# Recognizing a MobA-like NTP transferase domain with a nanobody

A surface that mixes hydrophobic side chains, charges of both signs and exposed backbone asks several things of a binder at once. Nonpolar groups need covering, while polar groups that lose their water need new partners. The site considered here, on a bacterial MobA-like NTP transferase domain-containing protein, spreads these demands across helices, strands and loops.

Target sequence: MTVIDNMPPSASLSLTPLILAAGFSSRMKNSNRNRPHYPKALLEIRPGVTFLEEIYRKVSVFSDRVIVVLGSDKDEILARVNIPRSEIVYNADFEKGMFSSVKEGLSRLSRGKAFMINPVDCPGVRQSTYEGLIRQWEKSPEKIHIPSFEGRRGHPAIYPAGLVGDILSSPDELGGGLKFFLEKEKDLILHFDTDDKGVIIDVDTFTDYEKLADALEERKK

Starting nanobody (VHH): EVQLVESGGGVVQPGGSLRLSCAASGFTFSDLTMYWYRQAAGIERELIASITSYGSTDYVDSVKGRFTISRDNSENTMYLQMNSLRAEDTGLYYCTALRPVPDEDGNIAVAEYWGQGTLVTVSS

Numbering is sequential along each chain, without an antibody scheme, and residues belong to the nanobody unless marked as the target's. All structures and outcomes here are computational, predicted by a model rather than measured in an assay. Each trial modifies the baseline, the best design so far, and is compared with it.

## Trial 1: P100W

P100, in CDR3, rests against Y209 on a target helix. Its replacement by tryptophan is disfavored by the calculation, and the variant has no reliable placement on the target. The indole may be too large for this spot, or the loop may depend on proline's rigidity.

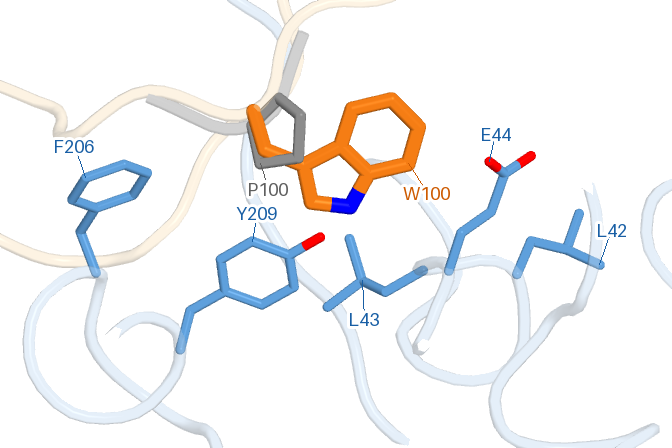
P100W near target L43, F206 and Y209, with the old side chain gray, the new one orange and target residues blue. Throughout, dashed lines are the polar contacts of just the one model drawn; some don't hold up in repeat predictions, and the text doesn't count them.

## Trial 2: D103L

This substitution puts leucine in place of a CDR3 aspartate that only grazes target S26. The predicted effect is negative, and the binding geometry becomes uncertain. So faint a contact explains little, although an acid may suit this basic stretch of the target better than a hydrocarbon does.

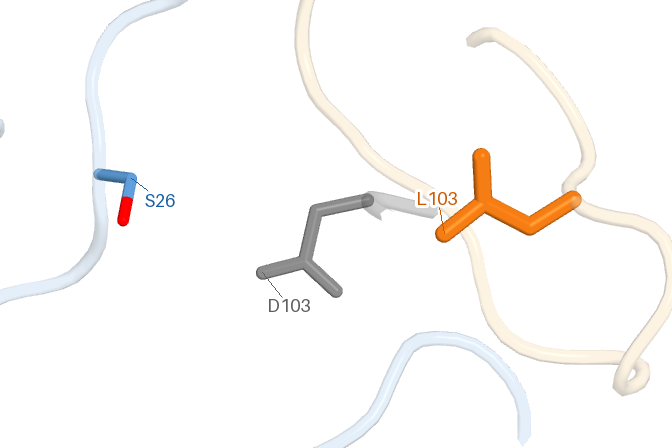
D103L laid onto the baseline pose, beside target S26.

## Trial 3: I108T

Threonine replaces I108 of CDR3, which nestles among target L43, V203, D204, T205, F206 and Y209 and forms a backbone hydrogen bond with D204. The variant comes out behind in the prediction, without a dependable pose. A smaller side chain bearing a hydroxyl probably fills this largely nonpolar hollow poorly.

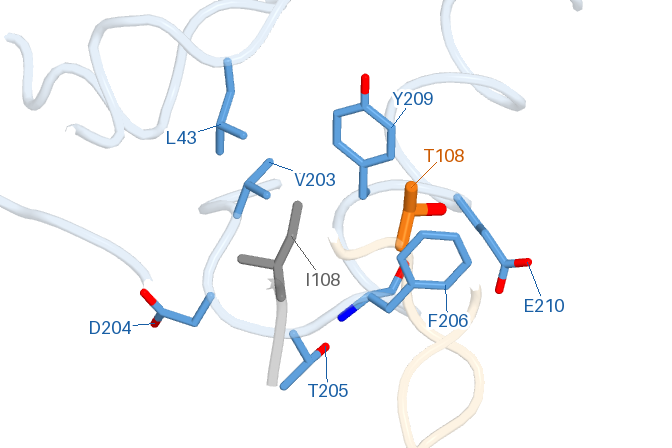
I108T laid onto the baseline pose, among target L43, V203, F206 and Y209.

## Trial 4: V110G

V110, in CDR3, lies against target Y38 and pairs its backbone with that of target S26 and M28. Changing it to glycine is neutral in the calculation, so the starting design remains the baseline.

The nanobody shifts, and G110 bonds to the backbone of target P36. I108 loses its hold on target D204 and Y209, while T52, D58 and P100 gain contacts with target R80, A79 and Y38, respectively. The gains and losses appear to cancel.

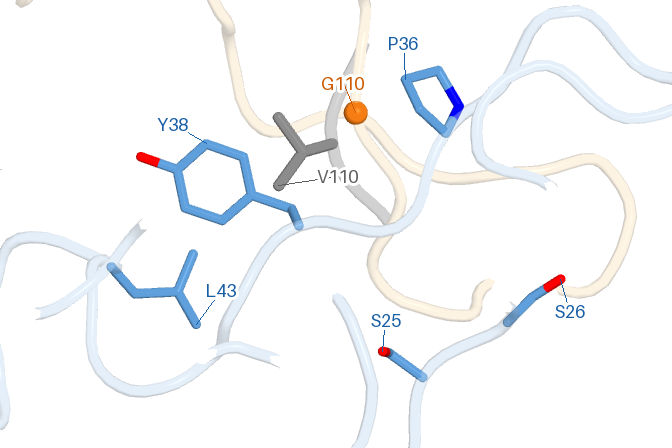
V110G with target S26, P36 and Y38.

## Trial 5: D31P/R99L/E112D

Neither D31 in CDR1 nor R99 in CDR3 touches the target consistently, whereas E112 in CDR3 forms a salt bridge with target R27. Together, the three substitutions are strongly favored by the calculation and become the baseline.

In a shifted pose, the shorter D112 forms a salt bridge with target R33 and a backbone hydrogen bond with target K29. F29 of CDR1 settles onto target F206, Y209 and E210, while V110 gives up its original backbone bonds. P31 and L99 still lack steady contacts, though they could influence loop shape. No single substitution can be credited.

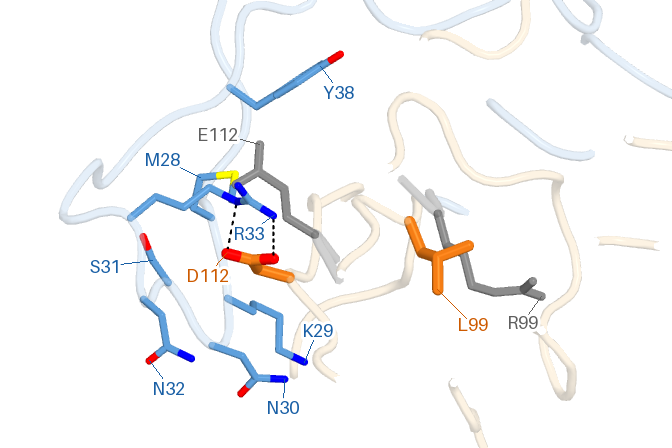
E112D and R99L with target K29, R33 and Y38.

## Trial 6: L32Y/Y54G/D103N

In the new baseline, L32 of CDR1 touches target Y38, L43 and E44, Y54 of CDR2 covers target G48, and D103 forms a salt bridge with target R27. Replacing all three has a strongly negative predicted effect and leaves no trustworthy pose. Crowding by tyrosine, extra flexibility from glycine and loss of the charge could each contribute.

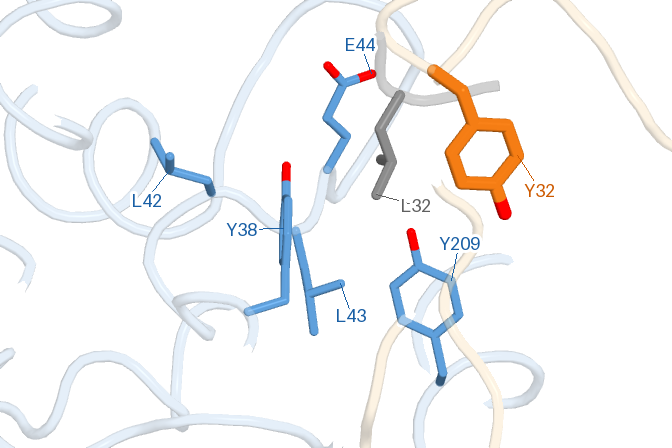
L32Y laid onto the baseline pose, near target Y38, L43 and E44.

## Trial 7: T28I/L32D/D105F

Here L32, beside target Y38, L43 and E44, becomes an acid, while T28 in CDR1 and D105 in CDR3, both without steady contacts, become hydrophobic. The design comes out far behind in the prediction.

D32 gains a hydrogen bond to target Y38 and a salt bridge with target R80, but sits close to the like charge of target E44. I28 meets target F206 and E210 as F29 loses them, and F105 merely brushes target R27. Repulsion, the cost of desolvating an acid and displacement of F29 plausibly outweigh the new bonds.

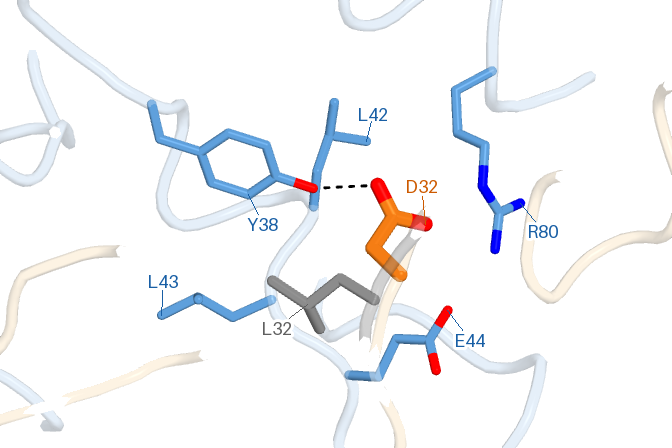
L32D with target Y38, E44 and R80.

## Trial 8: D103K

Lysine reverses the charge of D103, the salt-bridge partner of target R27. The calculation strongly disfavors this substitution and cannot place the variant with confidence. An attraction has probably become a repulsion. Since leucine also fell behind before this bridge appeared, aspartate may additionally support the loop's shape or general charge balance.

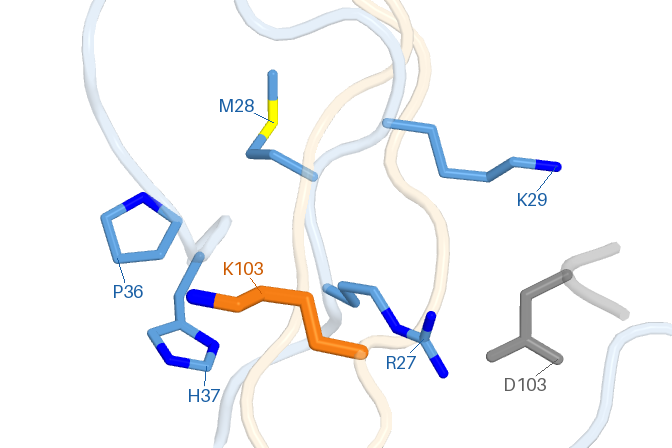
D103K laid onto the baseline pose, near target R27 and K29.

## Trial 9: F29N/V101I/D105G

F29 lies across target F206, Y209 and E210. In CDR3, V101 skims target K29 and F206, and D105 has no regular partner. The predicted effect of replacing them is negative.

N29 retains only a light touch on target F206, while I101 and G105 engage the target as little as their predecessors. Lost aromatic packing is the likeliest cause, apparently not offset by new D112 contacts with target M28, S31 and N32.

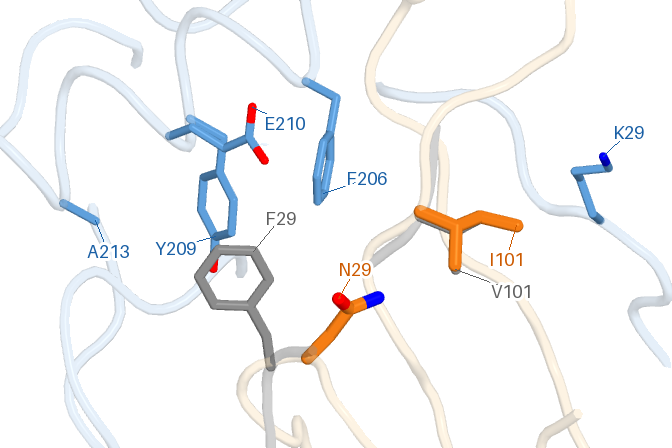
F29N and V101I with target K29, F206, Y209 and E210.

## Trial 10: S53G/V101L/D103G

S53, in CDR2, hydrogen bonds to target E44 and to the backbone of target G48. It changes along with the peripheral V101 and with D103, the partner of target R27. The combination is heavily disfavored by the calculation, and its pose is unresolved. The glycines remove a hydroxyl and a charge and may loosen both loops, but these effects cannot be separated.

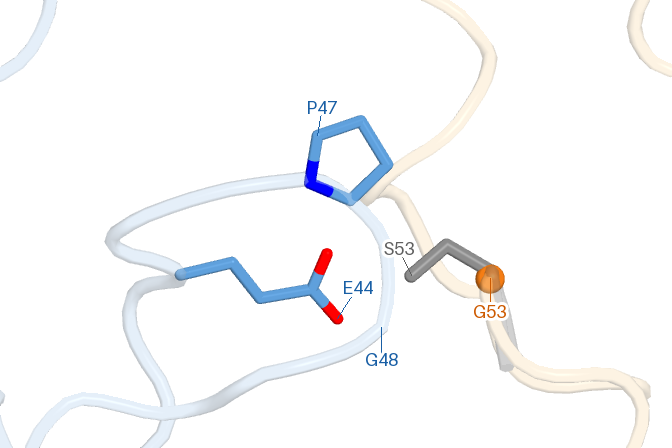
S53G laid onto the baseline pose, beside target E44, P47 and G48.

## Trial 11: A111L

Leucine enlarges A111, a CDR3 residue just within reach of target K29 and N30. The variant falls far behind in the prediction. L111 makes fuller contact with both, and D112 reaches target S31 and N32, yet F29 loses target F206, Y209 and E210. Bulk at one edge may lever the other edge away from the helix.

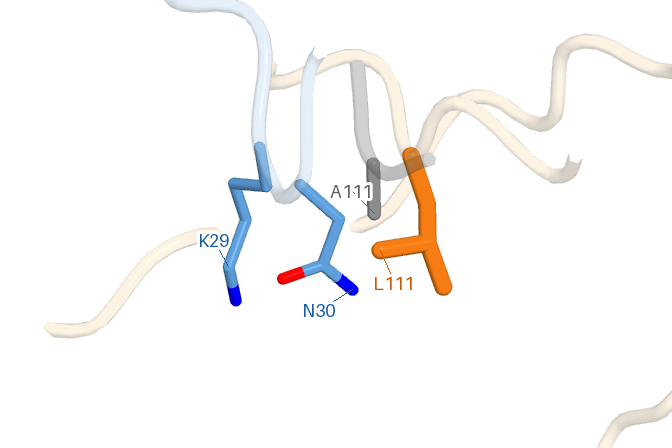
A111L beside target K29 and N30.

## Trial 12: P31D/Y54G/D112L

This trial restores aspartate at the noncontacting position 31 and removes the Y54 ring from target G48. It also replaces D112, which bonds to target K29 and R33. The predicted effect is strongly negative, with no credible arrangement of the complex. Leucine cannot form a salt bridge, though added flexibility in CDR1 and CDR2 could matter as much.

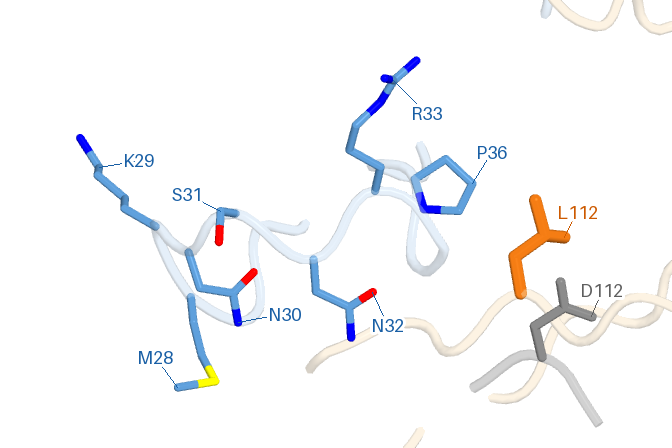
D112L with target K29, S31 and R33.

## Trial 13: N107Q

Glutamine lengthens N107, a CDR3 amide at the fringe of target D204, T205 and F206. The variant comes out level in the prediction and is not carried forward. Q107 makes the same glancing contacts, which suggests that the extra methylene finds nothing to engage.

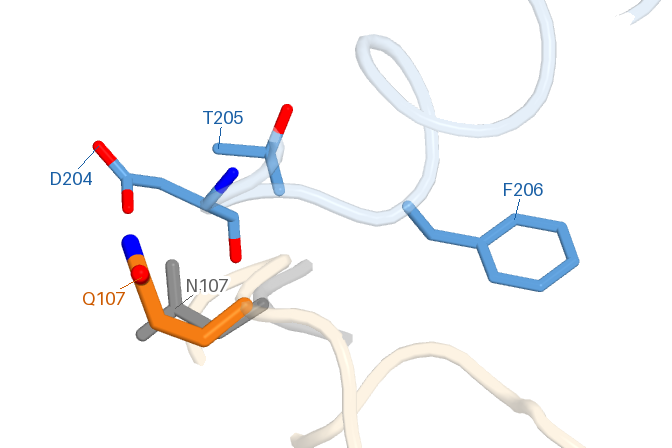
N107Q beside target D204, T205 and F206.

## Trial 14: T52D/N107F/I108L

T52 of CDR2 leans on target R80, N107 skirts target D204 to F206, and I108 fills the hollow lined by target L43, V203 and Y209. The triple substitution is disfavored by the calculation.

D52 gains a salt bridge with target R80, and F107 lies on target D204 and T205. L108 keeps the backbone bond to target D204 but trades the three lining residues for target M28. Elsewhere, S53 loses its bond to target G48 and Y37 its bond to target R33. Leucine's different branching may spoil the fit, although it is not tested alone.

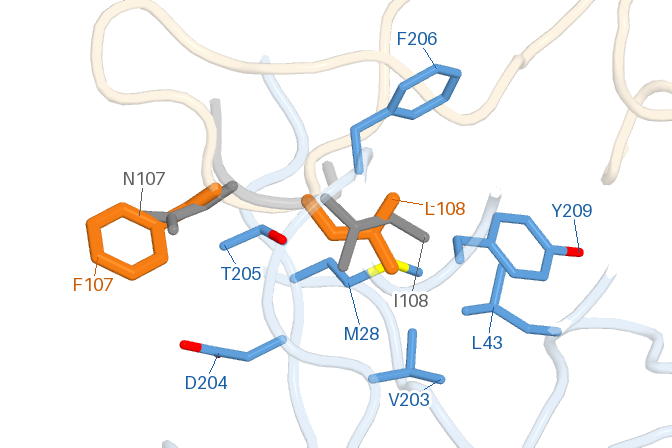
I108L and N107F with target M28, L43, D204, T205 and Y209.

## Trial 15: Y54S

Serine replaces the CDR2 tyrosine that covers G48 in a target loop. This substitution comes out far ahead in the prediction and joins the baseline.

S54 still touches target G48, and D112 gains contact with target S31. These modest changes do not explain so large an effect. A small polar residue may let CDR2 seat more easily. Glycine is smaller still, but its poor outcomes came only alongside other substitutions.

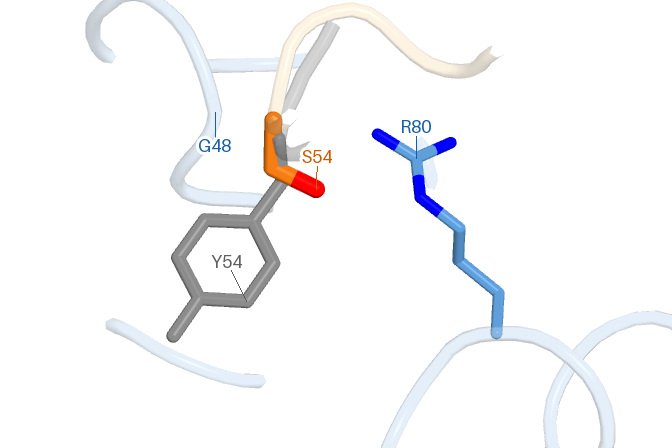
Y54S with target G48 and R80.

## The resulting design

The best design overall carries D31P/Y54S/R99L/E112D. The calculation strongly favors it over the start and models its interface with confidence.

Final sequence: EVQLVESGGGVVQPGGSLRLSCAASGFTFSPLTMYWYRQAAGIERELIASITSSGSTDYVDSVKGRFTISRDNSENTMYLQMNSLRAEDTGLYYCTALLPVPDEDGNIAVADYWGQGTLVTVSS

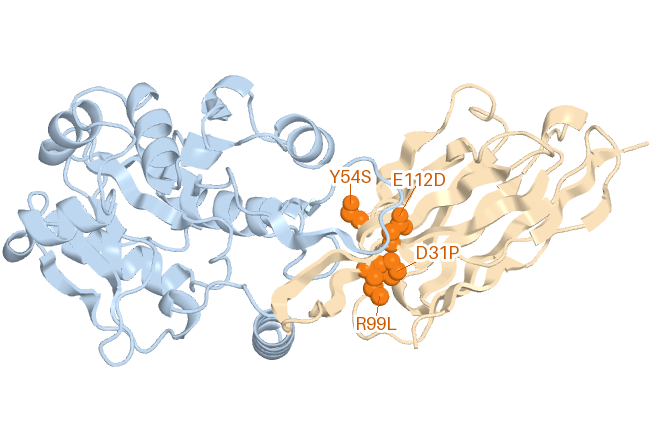
The whole final complex, with the target pale blue, the nanobody pale orange and side chains that differ from the start as orange spheres.

## What the target asks of a binder

The predictions favor a closely fitted hydrophobic center. An aromatic F29, a compact P100 and a β-branched I108 gather around target Y209, with P102 against target F206. L32, L98 and V110 supply aliphatic cover for target Y38. CDR3 also uses its backbone, pairing G106 and I108 with target F206 and D204, and V110 with target R27 and K29.

Around this center, the predictions favor small hydroxyl-bearing residues at 53 and 54, near target E44 and G48, and acids in CDR3 facing the target's basic stretch. Aspartate is preferred at 103, although the final model assigns the salt bridge with target R27 to E104. Support for D112, P31 and L99 applies to them as a group.

The calculations argue against added bulk at 100 or 111, a positive or hydrophobic residue at 103, and a small polar one at 108. Less directly, they discourage an acid at 32 and loss of the ring at 29. Added local contacts tend not to be favored when they cost F29 or I108 its packing.